# Exploring substitutions in a minibinder against a PIG-L family deacetylase

The target is a PIG-L family deacetylase.

Target sequence: MPARKLFSGPDDRRIKRALCIVAHPDDIEFYCGGTVLKMTSRGVMVDFVLATSGDKGARDVSKSRAKVARIREREQEAAAYVMGVKRVAFLRHPDAELVEDLELREELVREIRASKPDVLLTFDPNVSYRYHPDHRVVGRVALDAAWPCARDPLTYPKAGAAHETKEAWCFAGLQPTLEVDVGDVLEAKIEARLAHASQTASPTGLRRRWRFSARVERFHQVDLR

Starting binder sequence: SEEELEKKIREHFYYADQIQGLNVDFDDFDDFYNTIMKYIYSKVGLSKEEFKKVLKKIFKKMD

Predicted structure:
Amino acid sequence: MPARKLFSGPDDRRIKRALCIVAHPDDIEFYCGGTVLKMTSRGVMVDFVLATSGDKGARDVSKSRAKVARIREREQEAAAYVMGVKRVAFLRHPDAELVEDLELREELVREIRASKPDVLLTFDPNVSYRYHPDHRVVGRVALDAAWPCARDPLTYPKAGAAHETKEAWCFAGLQPTLEVDVGDVLEAKIEARLAHASQTASPTGLRRRWRFSARVERFHQVDLR
Amino acid sequence: SEEELEKKIREHFYYADQIQGLNVDFDDFDDFYNTIMKYIYSKVGLSKEEFKKVLKKIFKKMD
């Protein structure tokens, strides 16, 4: 079944708030940066939550993991500024060591209840092979945190007031059902990606690649109502 | 047509780049050409010379 196209004209899906939950700095720009830009340009409040600060992502292996994390957090905040996002939270778990556990679930429930999103953007956890383990963990835990956990006032009652997220848009999966043409915001999407200077070997080469490849963003929609 | 071929190249590359994570930047035409030849050419019924001409036109549009 062909993917449903979103934001092709005036969009009245009544989205007021969205939350991106991802694993590492630059995940958002890569998978849904254009969608975020289209949301914020329409007055949607978008928050970011990152499970790690990408502390194993050094191009220069002489840098400590703590220093890498600080650099990448600053870069993510700069990218968020380009995209019109004011709220960025870092949970600071070690990169590549995320565990699918109740501690992470409670953290994500707390973030969902604080953000009160209509739409959750996160990883599709249902990719069986050659999938980053942190992406699989984040996608699984975020979806469970959104439904049923965050809406049940008896589940993690100290993590804030219950909240009912309406839907999730899961990127990086093999069965997309939603499509967003981001061509009209592509240059801003590229600018946001280029804020991650430590992750950019060739700004010119990346700009060319994304002009070729990054004009459409695709998601598997999950109804959480 | 060249338009149809360009669309096919973009769609195949989307899978490789966005889903599989290629992490290859296009600093110049050779980077682009070598990447597309590696992942796409086997699916194309053109000579290498004809295909390269098409890829040069596509690359020019990326600027």

All structures and outcomes described here are computed predictions, and none has been measured in an experiment.

## V24W

Q: The binder's loop residue Val24 hydrogen-bonds through its backbone to the target's Arg209. What does the much bulkier V24W do?

A: The modelled interface deteriorates, so the starting design remains the current lead. The candidate has no reliably predicted binding position. A larger side chain offers nothing to a backbone bond and may disturb the loop.

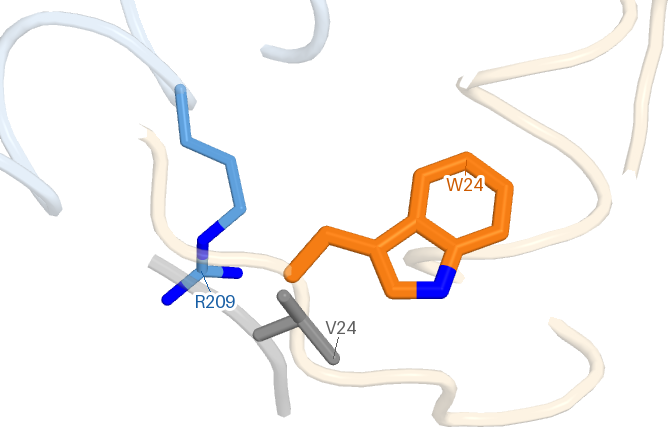
V24W beside the target's Arg209, with the old side chain in gray, the new one in orange and the target in blue. In every panel, a dashed line is a polar contact in that particular model; the text follows the consensus of the predictions, so the two can differ.

## D17Y+D25T+F32Y+F59W

Q: The binder's Asp17 (helix 1) and Asp25 (loop) form salt bridges with the target's Arg209, and Asp25 also touches target Gly205 and Leu206. Binder Phe32 (helix 2) rests against target Phe212, and binder Phe59 (helix 3) against target Arg208. How does D17Y+D25T+F32Y+F59W fare?

A: The modelled interface deteriorates sharply, and the set is dropped. Its contacts cannot be placed with confidence. Removing the negative charges beside Arg209 is a plausible cause, but this candidate cannot single out any substitution.

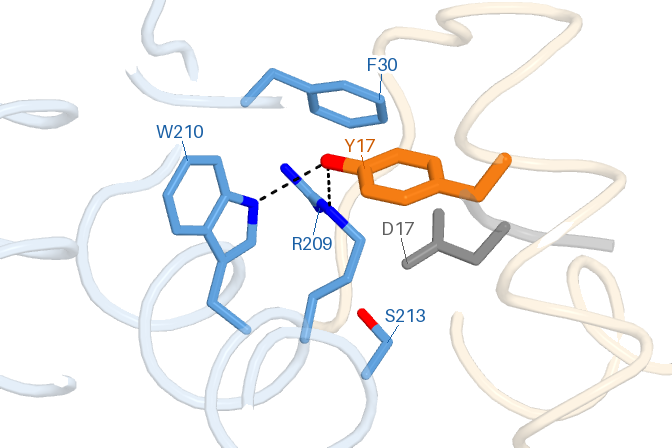
D17Y with the target's Phe30, Arg209, Trp210 and Ser213.

## F32L

Q: In helix 2, the binder's Phe32 meets the target's Phe212. What happens with F32L, which stays hydrophobic but has no ring?

A: The modelled interface deteriorates, and Phe32 stays. How the candidate docks is uncertain, though leucine may be too small to replace the aromatic contact.

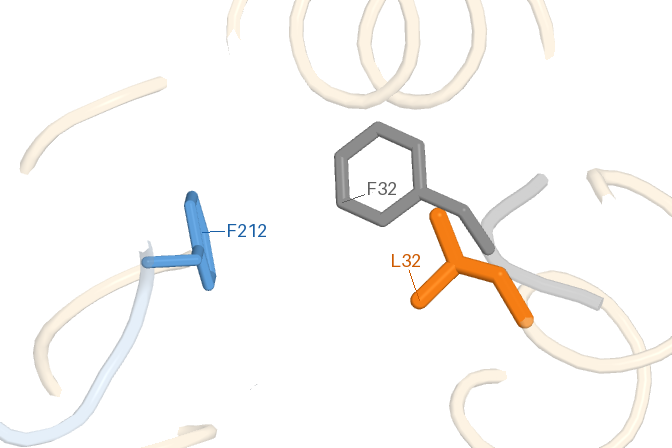
F32L beside the target's Phe212.

## D17L

Q: The binder's Asp17, in helix 1, pairs with the target's Arg209. How does D17L, similar in size but nonpolar, compare?

A: A large deterioration of the modelled interface rules it out. No trustworthy bound structure emerges. Leucine cannot form a salt bridge, which suggests that the negative charge matters here.

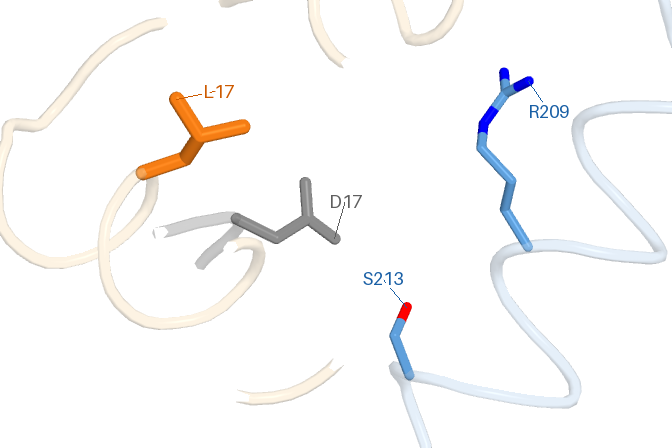
D17L with the target's Arg209 and Ser213.

## M62W

Q: Met62, in the binder's helix 3, lies against the target's Arg208 and Phe212. What comes of placing a broad aromatic group there with M62W?

A: The current lead is retained, because the modelled interface deteriorates. The new contacts are unresolved, but rigid tryptophan may not fit a space that accepts a slimmer chain.

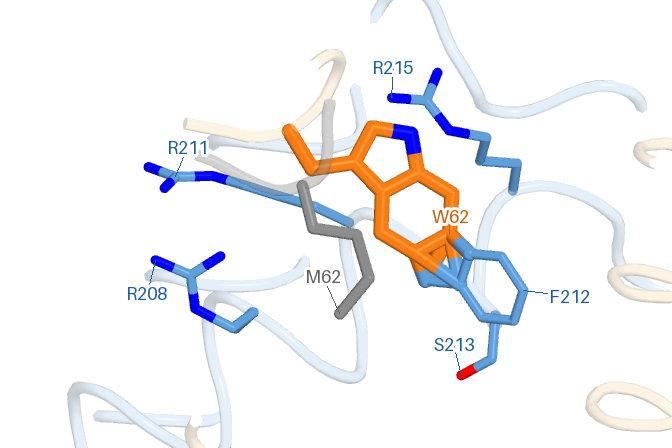
M62W with the target's Arg208, Arg211, Phe212, Ser213 and Arg215.

## D17E

Q: D17E lengthens the binder's Asp17 by one carbon while keeping the acid that pairs with the target's Arg209. How does the interface respond?

A: The modelled interface improves greatly, and this candidate becomes the current lead. Glu17 keeps the salt bridge, packs against the target's Phe30 and Arg209, and hydrogen-bonds to its Ser213. The binder's Asn23 also gains a hydrogen bond to Arg209. Glutamate probably succeeds by combining the charge that leucine lacks with more reach than aspartate has.

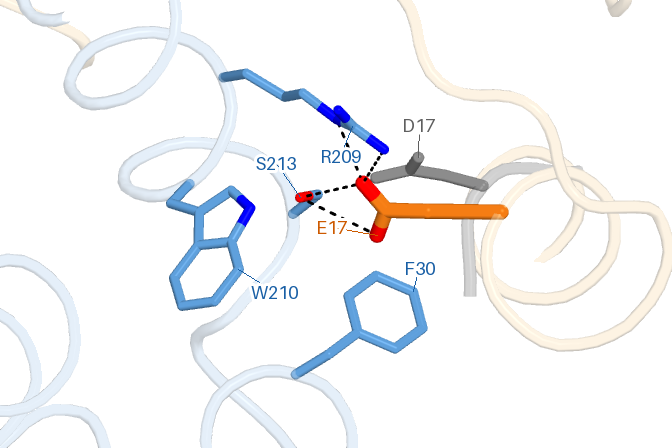
D17E with the target's Phe30, Arg209, Trp210 and Ser213.

## F59I

Q: The binder's Phe59, in helix 3, leans on the target's Arg208. What is the effect of a branched aliphatic chain, F59I?

A: The modelled interface deteriorates severely, so Phe59 is kept. The prediction gives no dependable placement. An aromatic face can interact favorably with arginine's flat, charged end, and losing that option may explain the result.

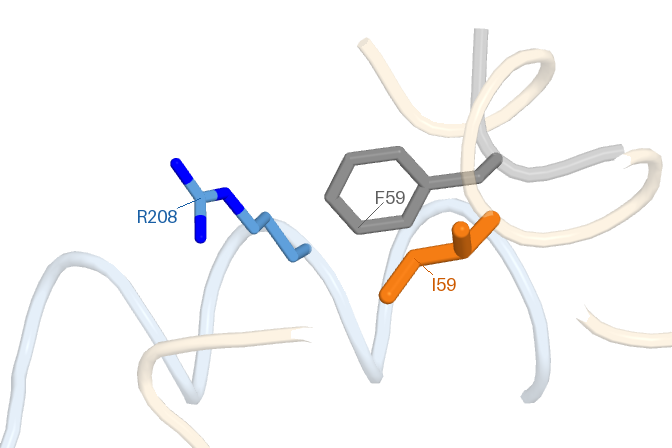
F59I beside the target's Arg208.

## F26I

Q: The binder's loop residue Phe26 touches the target's Arg208 and Arg209, and its backbone hydrogen-bonds to that of target Gly205. What does F26I do?

A: This substitution is discarded after a steep deterioration in the modelled interface. The bound arrangement is unclear. Isoleucine may cover the arginines poorly, and its branch near the backbone could alter the loop's shape.

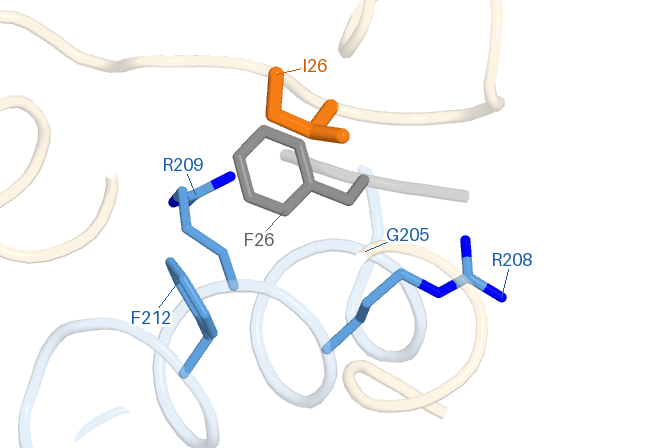
F26I with the target's Gly205, Arg208, Arg209 and Phe212.

## L22M

Q: In the current lead, loop residue Leu22 makes a backbone hydrogen bond to the target's Arg209. How does the more flexible L22M fare?

A: The modelled interface deteriorates markedly, and Leu22 stays. Met22 only grazes Arg209, without the hydrogen bond. The binder's Asp63 loses a backbone hydrogen bond to target Arg211, and the binder's Arg10 comes close to the like-charged target Arg215. Such scattered changes suggest a shift in how the whole binder sits.

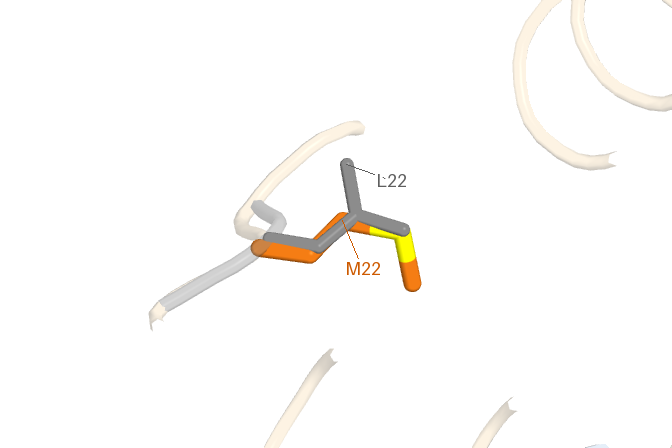
L22M, with no target residue near enough to be drawn.

## F13Y

Q: Phe13, in the binder's helix 1, contacts the target's Phe212 and Ser213. What follows when F13Y adds a hydroxyl to the ring?

A: The modelled interface improves, making D17E+F13Y the current lead. Tyr13 touches the same residues, so the contacts alone do not explain the gain.

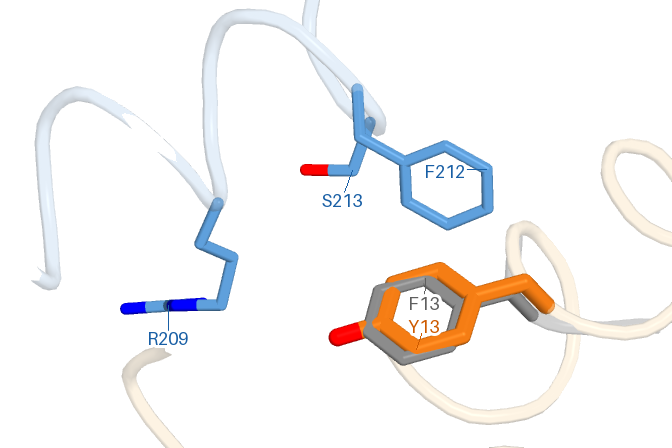
F13Y with the target's Arg209, Phe212 and Ser213.

## V24P

Q: The binder's Val24 now only brushes the target's Arg209. What happens when V24P stiffens the loop?

A: The modelled interface deteriorates, and valine is retained. Pro24 sits against Arg209 and makes a backbone hydrogen bond to it. Binder Asp25 gains contact with target Ser202, and binder Asp27 hydrogen-bonds to the backbone of target Gly205. However, Asp25 loses its salt bridge to Arg209 and its contacts with the target's Gly205 and Leu206. Those losses appear to outweigh the gains.

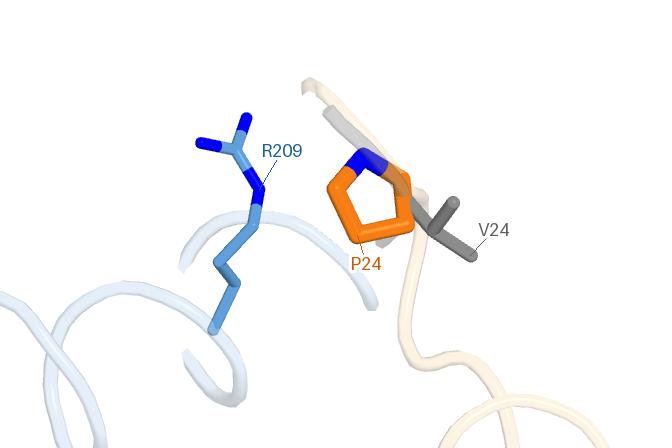
V24P beside the target's Arg209.

## F32Y

Q: The binder's Phe32 presses against the target's Phe212 from helix 2. What does an added hydroxyl do here, with F32Y as the only new substitution?

A: The modelled interface deteriorates greatly, leaving the current lead in place. The complex cannot be modelled with confidence, but the hydroxyl may be crowded or buried without a partner. Together with F32L, this suggests a site closely matched to phenylalanine.

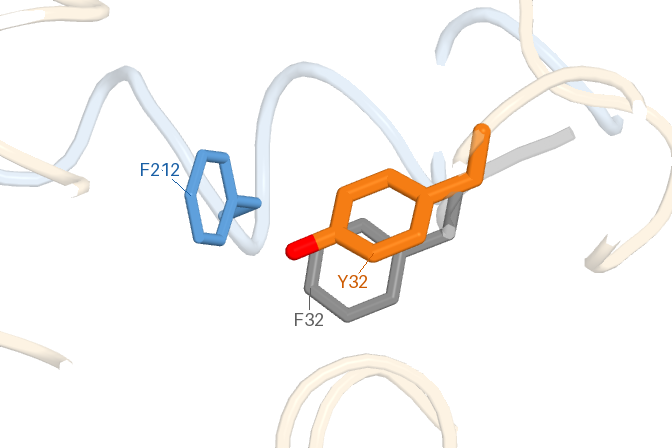
F32Y beside the target's Phe212.

## Q18H

Q: Gln18, in the binder's helix 1, lies against the target's Phe30 and Tyr31. How does Q18H, which offers them a ring, compare?

A: The modelled interface is essentially unchanged, and the current lead stands. His18 keeps the same partners, while the binder's Ile19 loses touch with the target's Ala172 and Gly173. Either polar side chain seems acceptable here.

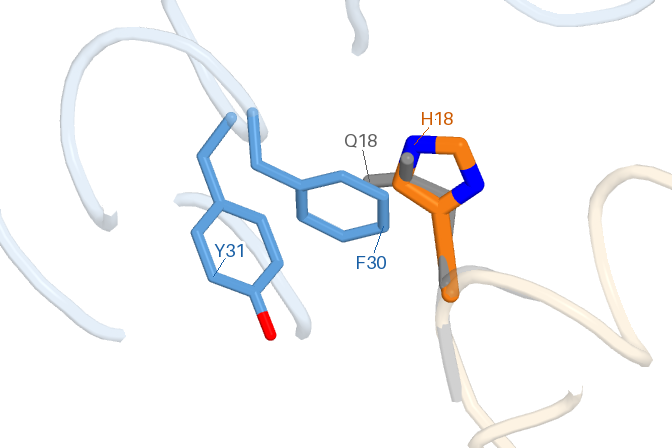
Q18H with the target's Phe30 and Tyr31.

## Y13M

Q: The binder's Tyr13 covers the target's Phe212 and Ser213. What results when Y13M trades its ring for a flexible chain?

A: A large deterioration of the modelled interface keeps Tyr13 in place. Met13 reaches Phe212 but not Ser213. The binder's Glu17, Phe26 and Ile36 lose packing against the target's Phe30, Arg208 and Phe212, respectively. Target Arg209 gains packing from Glu17 and a backbone hydrogen bond from binder Val24, evidently too little to compensate. A ring at position 13 probably helps seat the surrounding residues.

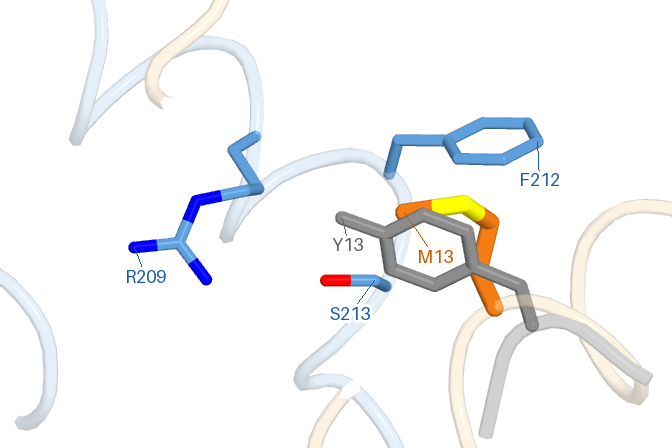
Y13M with the target's Arg209, Phe212 and Ser213.

## M62L

Q: The binder's Met62 touches the target's Arg208 and Phe212 and now makes a backbone hydrogen bond to target Arg211. What does the compact M62L do?

A: The modelled interface holds about level, so the current lead is not replaced. Leu62 keeps those contacts and adds packing against Arg211. Binder Phe26 gains a backbone hydrogen bond to Arg208 and contact with Phe212. Leucine seems to fit where tryptophan may not, yet extra contacts need not mean stronger predicted binding.

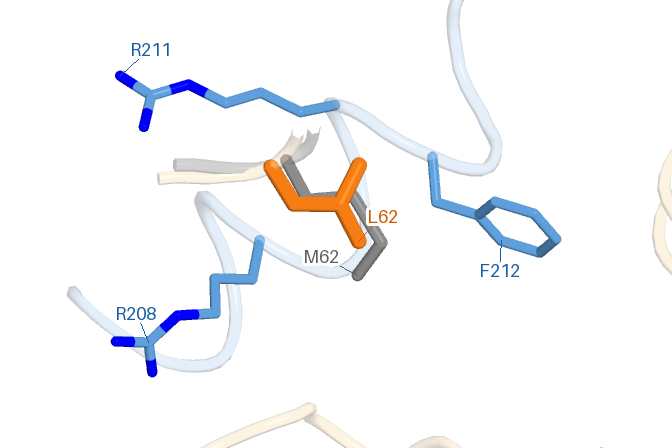
M62L with the target's Arg208, Arg211 and Phe212.

## E11D+Q18H+I36M+M62L

Q: In helix 1, binder Glu11 forms a salt bridge with target Arg218, and binder Gln18 meets target Phe30 and Tyr31. Binder Ile36 (helix 2) touches target Phe212, while binder Met62 (helix 3) contacts target Arg208, Arg211 and Phe212. How does E11D+Q18H+I36M+M62L fare?

A: The modelled interface improves, and all four substitutions enter the current lead. Each new residue keeps its predecessor's partners, and Leu62 adds packing against Arg211. As in the separate M62L and Q18H candidates, binder Phe26 gains contacts with target Arg208 and Phe212, while binder Ile19 loses target Ala172 and Gly173. Since those two substitutions are neutral alone, the benefit may come from E11D, I36M or the combination, and the contacts do not settle which.

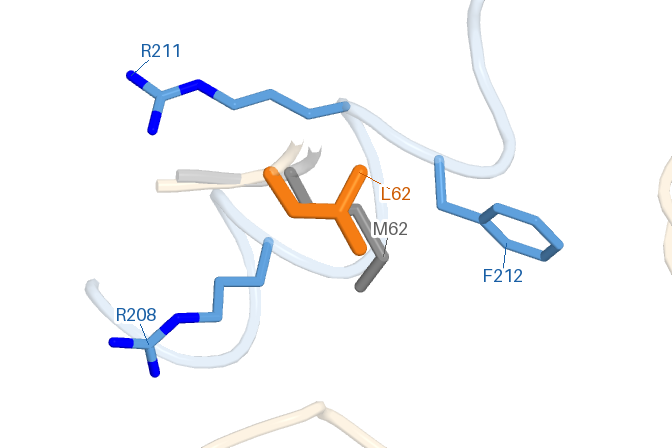
M62L within the combined candidate, with the target's Arg208, Arg211 and Phe212.

## The design with E11D+F13Y+D17E+Q18H+I36M+M62L

This candidate is the best overall. Its modelled interface is confidently predicted and greatly improved over the start.

Final binder sequence: SEEELEKKIRDHYYYAEHIQGLNVDFDDFDDFYNTMMKYIYSKVGLSKEEFKKVLKKIFKKLD

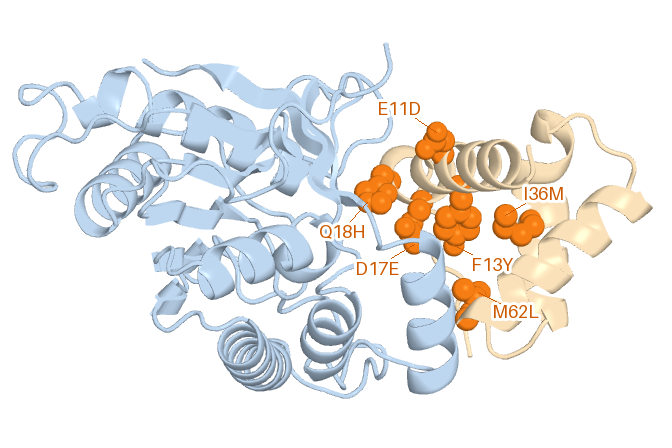
The final complex, with the target in pale blue, the binder in pale orange and the side chains that differ from the start as orange spheres.

## What this target wants from a binder

The predictions favor a closely fitted, mostly hydrophobic pocket around the target's Phe212, formed by the binder's Ile9, Arg10, Tyr13, Phe26, Phe32, Met36, Ile58 and Leu62. Position 13 prefers a ring, with tyrosine the best tried. Position 32 prefers phenylalanine, and position 62 accepts methionine or leucine.

They also favor acids and aromatic rings beside the target's arginines. Binder Glu17 and Asp25 pair with target Arg209, binder Asp63 with target Arg208, and binder Asp11 with target Arg218. Glutamate at 17 gives the clearest single gain, and phenylalanines at binder positions 26 and 59 suit Arg208. Near the target's Phe30 and Tyr31, binder position 18 takes glutamine or histidine.

The predictions argue against removing the charge at binder position 17, replacing the rings at 13, 26, 32 or 59 with nonaromatic chains, and using tyrosine at 32 or tryptophan at 62. They also favor keeping the binder's Leu22 and Val24, where substitutions can disturb contacts beyond the changed residue.